A glutamate on one helix of the target, a carboxymuconolactone decarboxylase-like domain-containing protein, was the most distinctive residue of the site: two arginines of the starting minibinder paired with it, and a tryptophan lay against it. All structures and binding effects here were computed, and only experiments could confirm them.

Target sequence: MEDLDHYEAIPEFNRLRNEVLWGDVWKQTELSLRDRSLVTCAILGALGKTSELEYHMGLGIENGLTPDELRGLVVQLAIYSGWPNGVAAAKAGLAIFKADSQKSE

Starting binder, 94 residues: SLEELEERIEELAERIEELAERIGPEGVEAIGGWLRIAIRVTVSELDPNAIIGYASRLERRAGELSPELGELVRELARLRREYARRKREAEAAQ

Modelled complex:
């Protein structure tokens, strides 16, 4: 289904991804899917993991985050994790923000 | 080329929106909300992993749509996966 060469190249890493990450942690209910996505995006943004942030912002939208909430995340990151992290996060969300703006016109 | 594939992707996204309009308010609502964002994102602006993520989201929704909309949304997902594959190959060759 997904072409994830780096996961397939390391079988145990791929097993943990499928069975533990997606199959267990993301199914736990202490956080809603929405809240879990927001926390995940905040961590990735603070660590400067822009490609993963881009992926998880998209997943966050599906899980119930709004584009406005992601805009708020960018601002929060700029203040608490450093302005350059905020800029990188803004760029990571840019496709979403542009797509959202098209609807409002 | 990647440019030609992107053009096909954009044309298909437009066809999906046009079909939804032709169906009427139910069609427009069916591809609204987060699904509208997923249909409209520009693949050339995305990292390949994110492109695959959006394709998966389209695939999950396609079964809930009318047959005509669902077929087009599945095709959009297929083309986006191909785009991501070619983009990764191009990056690996550098």
């Amino acid at each position: 289904m997904e072409d994830l060469d780096h996961y397939e190249a390391i079988p145990e890493f791929n097993r943990l991804r499928n069975e533990v990450l997606w199959g267990d942690v993301w199914k736990q209910t202490e956080l809603s899917l929405r809240d879990r996505s927001l926390v995940t995006c905040a961590i990735l943004g603070a660590l400067g993991k822009t490609s993963e942030l881009e992926y998880h912002m998209g997943l966050g939208i599906e899980n119930g985050l709004t584009p406005d909430e992601l805009r708020g995340l960018v601002v929060q990151l700029a203040i608490y994790s450093g302005w350059p992290n905020g800029v990188a996060a803004a760029k990571a969300g840019l496709a979403i923000f542009k797509a959202d703006s098209q609807k409002s016109e | 080329s990647l440019e030609e594939l992107e053009e096909r992707i954009e044309e298909l996204a437009e066809r999906i929106e046009e079909l939804a309009e032709r169906i009427g308010p139910e069609g427009v609502e069916a591809i609204g909300g987060w699904l509208r964002i997923a249909i409209r994102v520009t693949v050339s602006e995305l990292d390949p992993n994110a492109i695959i993520g959006y394709a998966s989201r389209l695939e999950r929704r396609a079964g809930e749509l009318s047959p005509e909309l669902g077929e087009l949304v599945r095709e959009l997902a297929r083309l986006r996966r191909e785009y991501a594959r070619r983009k990764r190959e191009a990056e690996a060759a550098q």

That glutamate was target Glu62. The binder met the site mainly through helices 3 and 4 and the loop between them, while helix 5 reached the target's acidic N-terminus.

## Step 1: Arg40 and Gly53

The predicted outcome of alanine in place of both Arg40 and Gly53 was a large loss in binding. Binder Arg40 had grazed target Ala99, Gln102 and Lys103, and binder Gly53 had just reached target Tyr55. The variant could not be placed reliably, leaving the cause unresolved, and the starting design was kept.

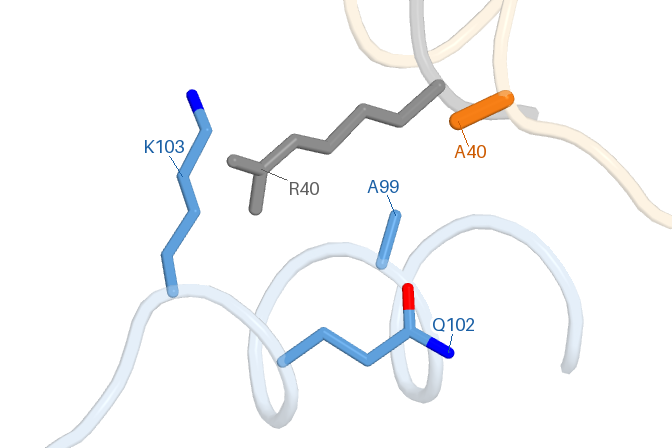
Alanine in place of binder Arg40 near target Ala99, Gln102 and Lys103, with the old side chain gray, the new one orange and target residues blue. These views use one predicted model apiece and draw its polar contacts as dashes; the text counts only contacts that most of the models share.

## Step 2: Arg36 and Ile52

Leucine in place of Arg36, with asparagine in place of Ile52, gave a better predicted binder. On helix 3, leucine kept the contact with target Lys103 without putting a positive charge beside it. On helix 4, asparagine lay against target Glu2, as isoleucine had. Less repulsion or a more polar neighbor for the glutamate could have helped, and both substitutions were carried forward.

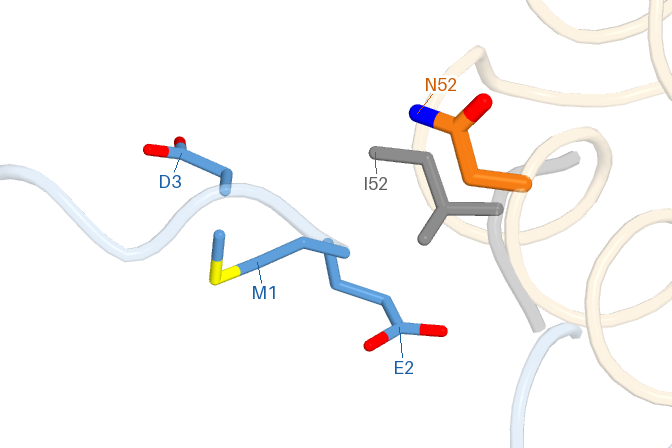
Asparagine in place of binder Ile52, with target Met1, Glu2 and Asp3.

## Step 3: Leu36 and Asn52

Applied to the best design so far, aspartate in place of Leu36 and isoleucine in place of Asn52 strongly disfavored predicted binding. The old residues had touched target Lys103 and Glu2, respectively, but the new complex was too uncertain to interpret. The starting design had accommodated Ile52, which made the aspartate the likelier cause.

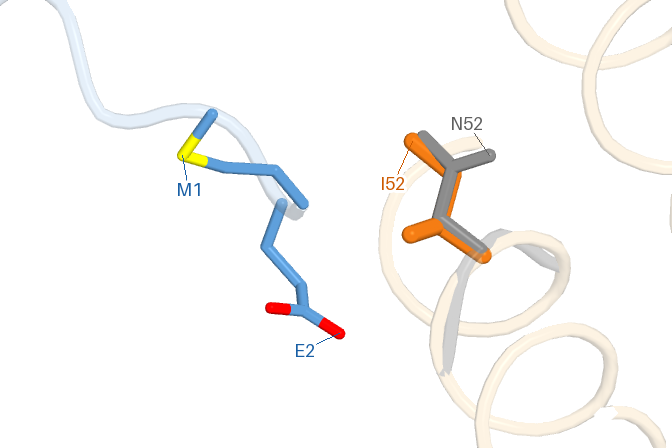
Isoleucine in place of binder Asn52, overlaid on the earlier pose beside target Met1 and Glu2.

## Step 4: Tyr54

The computed result of methionine in place of Tyr54 was a large loss. The tyrosine, on helix 4, had rested on target Gly58, and no dependable pose emerged without it. Glycine leaves a flat patch on a helix, which a ring may cover better than a flexible chain.

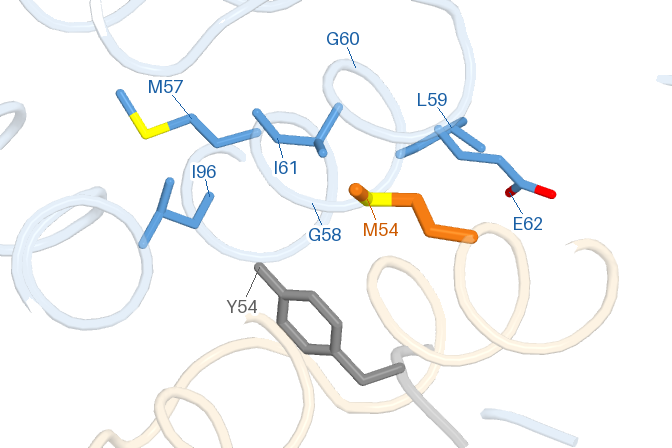
Methionine in place of binder Tyr54, overlaid on the earlier pose near target Gly58, Ile61 and Glu62.

## Step 5: Trp34 and Ile37

Phenylalanine in place of both Trp34 and Ile37 made a far worse predicted binder. From helix 3, the tryptophan had covered target Ile61 and Glu62, and the isoleucine target Pro67 and Ile96. The variant's placement was uncertain, but hydrophobicity alone seemed insufficient for at least one of these positions.

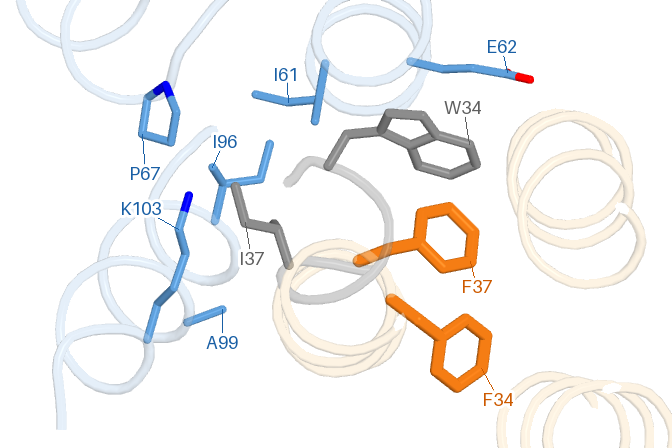
Phenylalanines in place of binder Trp34 and Ile37, overlaid on the earlier pose near target Ile61, Glu62, Pro67 and Ile96.

## Step 6: Leu46 and Arg57

Arginine in place of Leu46, together with tryptophan in place of Arg57, heavily disfavored modelled binding. The loop leucine had touched target Glu54 and Ala95. Binder Arg57, on helix 4, had made a salt bridge to target Glu62 and a hydrogen bond to the backbone of target Tyr55. Tryptophan cannot supply that charge, although with two substitutions and no trustworthy pose the loss could not be apportioned.

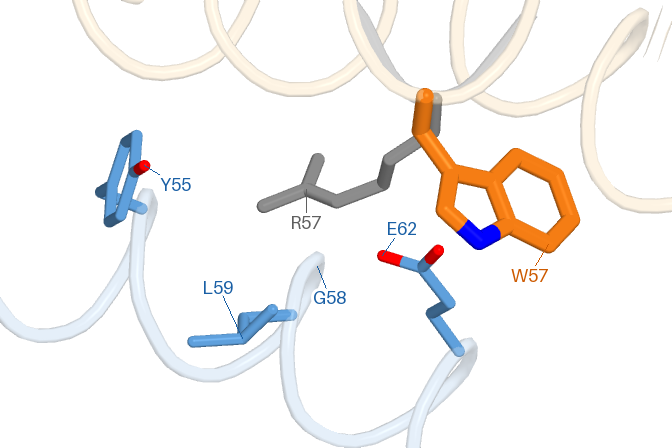
Tryptophan in place of binder Arg57, overlaid on the earlier pose near target Tyr55, Gly58, Leu59 and Glu62.

## Step 7: Gly53

The outcome of asparagine in place of Gly53 was a large predicted loss. This helix 4 glycine had brushed target Glu2 and Tyr55, and the variant had no clear binding mode. Taken with the alanine in step 1, this suggested little room for a side chain.

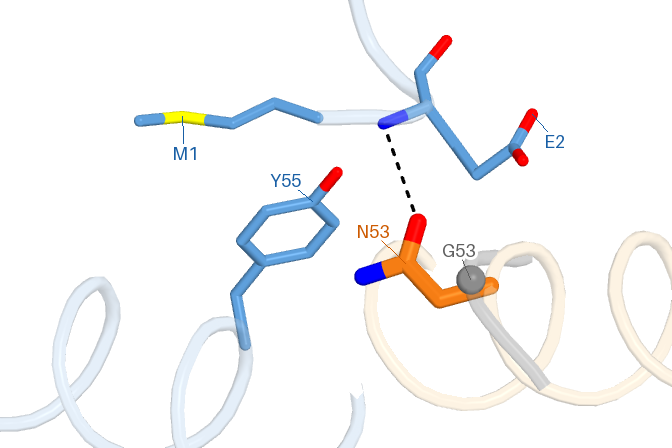
Asparagine in place of binder Gly53, with target Met1, Glu2 and Tyr55.

## Step 8: Trp34 and Ile37

With asparagine in place of Trp34 and aspartate in place of Ile37, the design was expected to bind far worse. No reliable complex was obtained. Small polar groups are costly to strip of water, and presumably made poor cover for target Ile61, Pro67 and Ile96, where the old side chains had sat.

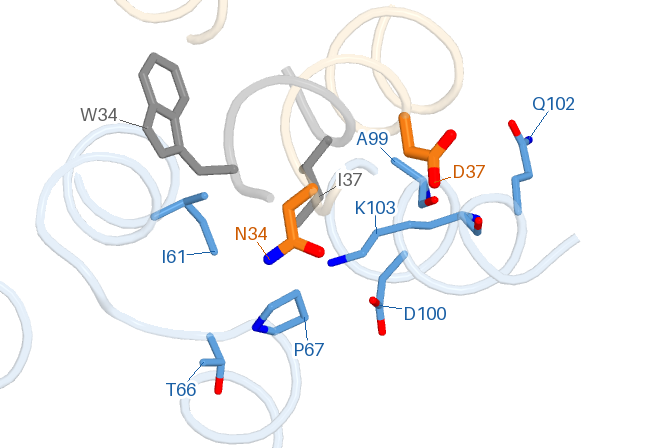
Asparagine and aspartate in place of binder Trp34 and Ile37, overlaid on the earlier pose near target Ile61, Pro67 and Ala99.

## Step 9: Asp47

Applied to the best design so far, still that of step 2, serine in place of Asp47 favored predicted binding. The loop aspartate had hydrogen-bonded to target Ser51 but held a negative charge near target Glu54. Serine gave up that bond, kept a backbone hydrogen bond to the glutamate and added another hydrogen bond to it. Trading repulsion for a donor probably explained the gain, and serine was carried forward.

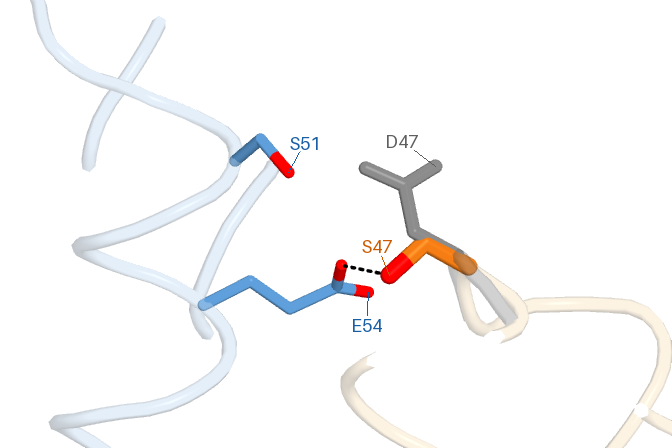
Serine in place of binder Asp47, with target Ser51 and Glu54.

## Step 10: Leu36

The computed outcome of isoleucine in place of Leu36 was essentially no change. Leucine had leaned on target Lys103, whereas isoleucine made no persistent contact, so that packing apparently mattered little. Leucine stayed.

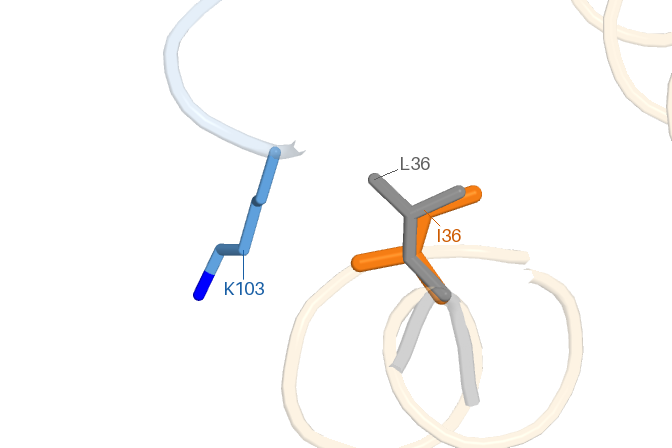
Isoleucine in place of binder Leu36, with target Lys103.

## Step 11: Asn49 and Arg60

Aspartate in place of Asn49, with glutamate in place of Arg60, gave a far worse predicted binder. On helix 4, Asn49 had only skimmed target Glu2, Asp3 and Tyr55. Aspartate bonded to the backbone of target Asp3 but brought like charges together, and glutamate turned the salt bridge with target Glu62 into another acidic pairing. Either repulsion could have contributed. Binder Arg57 also lost its bond to target Tyr55, and binder Arg81 its hold on target Met1.

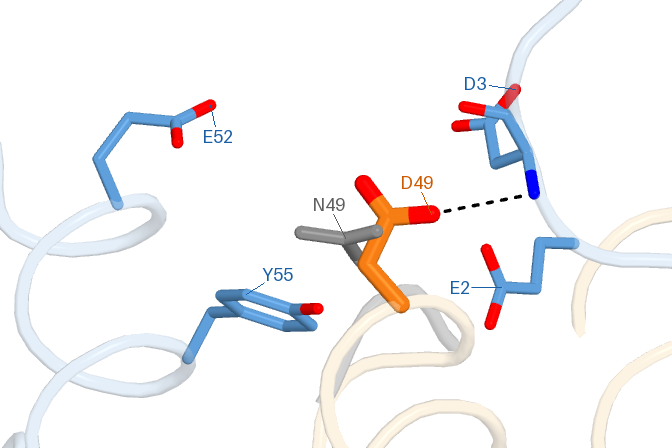
Aspartate in place of binder Asn49, with target Glu2, Asp3, Glu52 and Tyr55.

## Step 12: Arg81

Alanine in place of Arg81 strongly disfavored computed binding and left the pose uncertain. From helix 5, the arginine had lain against target Met1 and hydrogen-bonded to its backbone. Alanine has neither the reach nor a side-chain donor, so it may have released the target's N-terminus.

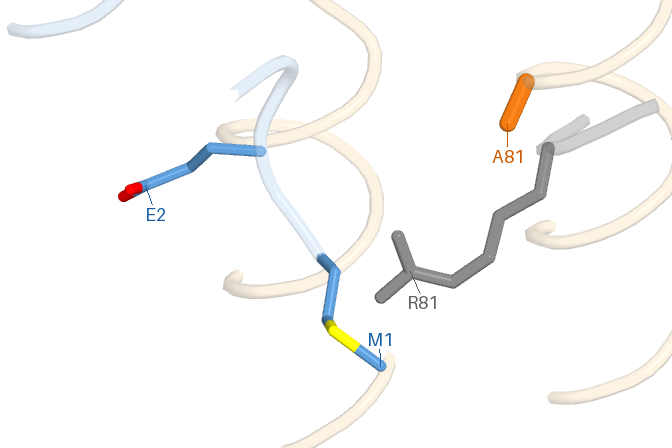
Alanine in place of binder Arg81, overlaid on the earlier pose beside target Met1 and Glu2.

## Step 13: Ala38

The predicted outcome of tyrosine in place of Ala38 was an improvement. The alanine, on helix 3, had made no lasting contact. Tyrosine reached target Gly58 and Ile61 and hydrogen-bonded to the glycine's backbone, plausibly filling unused space. Nearby, binder Ile37 gained contact with target Ala99 and Asp100, while binder Arg57 left target Gly58 and moved its hydrogen bond from the backbone of target Tyr55 to the side chain. The substitution was carried forward.

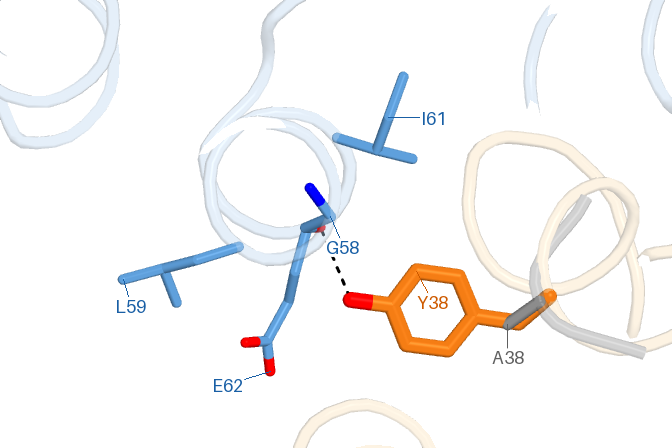
Tyrosine in place of binder Ala38, with target Gly58, Leu59, Ile61 and Glu62.

## Step 14: Ile37

Methionine in place of Ile37 made a worse predicted binder. It kept the contacts with target Ile61, Pro67, Ala99 and Asp100 and added target Ile96. However, binder Arg40 lost a hydrogen bond to the backbone of target Gln102, and binder Val41 came off target Ala95. The longer chain may have displaced its neighbors.

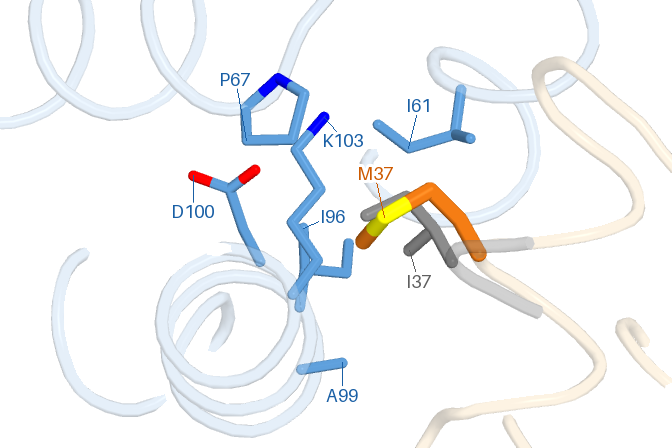
Methionine in place of binder Ile37, with target Ile61, Pro67, Ile96, Ala99 and Asp100.

## Step 15: Asn49

Applied alone to the best design so far, aspartate in place of Asn49 strongly disfavored predicted binding. A neutral amide at the edge of contact became a negative charge near target Asp3. This isolated one substitution from step 11 and suggested that repulsion can be costly even where packing is light.

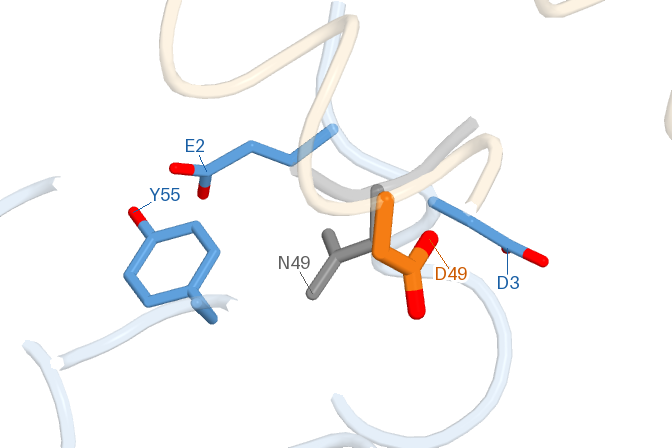
Aspartate in place of binder Asn49, with target Glu2, Asp3 and Tyr55.

## Step 16: Asn49 and Arg57

The modelled result of threonine in place of Asn49 and methionine in place of Arg57 was a large loss. Threonine made no consistent contact. Methionine lay along target Gly58, Leu59 and Glu62 but lacked the arginine's salt bridge and hydrogen bond. New backbone bonds to the target from binder Tyr38 and Tyr54 did not compensate, and the two substitutions' shares remained unknown.

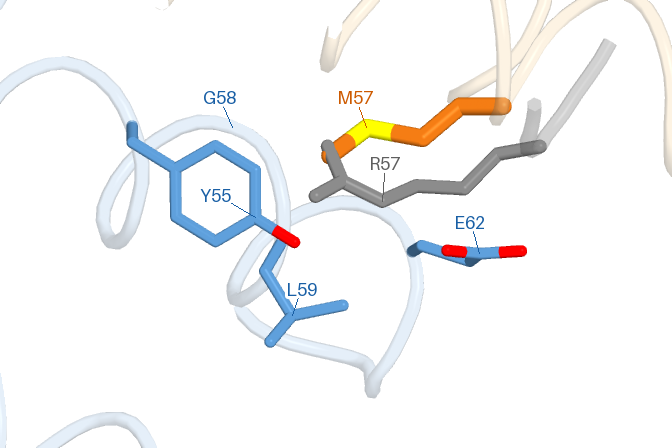
Methionine in place of binder Arg57, with target Tyr55, Gly58, Leu59 and Glu62.

## Step 17: Arg57

Glutamine in place of Arg57 gave a far worse predicted binder. Glutamine touched and hydrogen-bonded to target Glu62, but the salt bridge was gone, as were the contacts with target Tyr55 and Leu59. A neutral donor apparently could not replace arginine's charge and length.

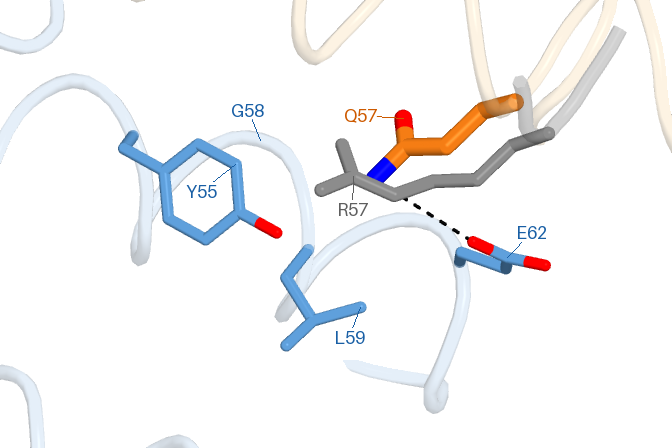
Glutamine in place of binder Arg57, with target Tyr55, Gly58, Leu59 and Glu62.

## The overall best design

The design from step 13, carrying Leu36, Tyr38, Ser47 and Asn52, ranked highest. It had a confidently modelled interface and was predicted to bind far better than the start.

Final sequence: SLEELEERIEELAERIEELAERIGPEGVEAIGGWLLIYIRVTVSELSPNAINGYASRLERRAGELSPELGELVRELARLRREYARRKREAEAAQ

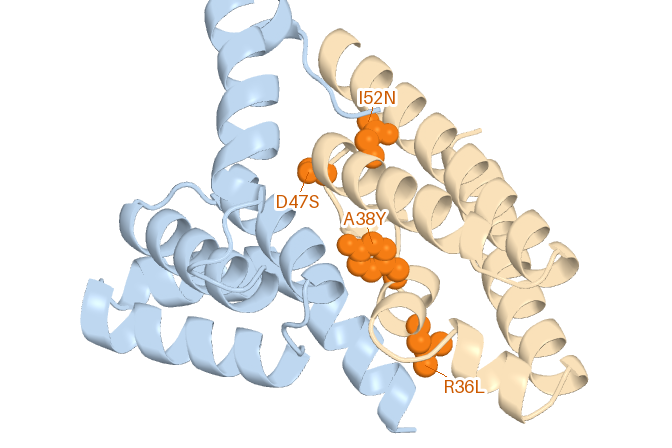
The whole final complex, with the target pale blue, the binder pale orange and side chains that differ from the start as orange spheres.

The predictions favored a binder that covered target Gly58, Ile61 and Pro67 with aromatic and branched side chains, here Trp34, Ile37, Tyr38 and Tyr54. Around that patch they favored arginine at binder position 57, facing target Glu62, and at 81, toward the target's N-terminus. Binder Arg60, Arg88 and Glu45 supplied further salt bridges, though none was tested alone. Neutral polar residues suited binder positions 47 and 49, and glycine suited 53, while Leu36 and Asn52 were favored as a pair.

The predictions argued against acidic residues beside the target's carboxylates, a bulkier residue at binder position 53, methionine at 37 or 54, and small polar groups over the hydrophobic patch.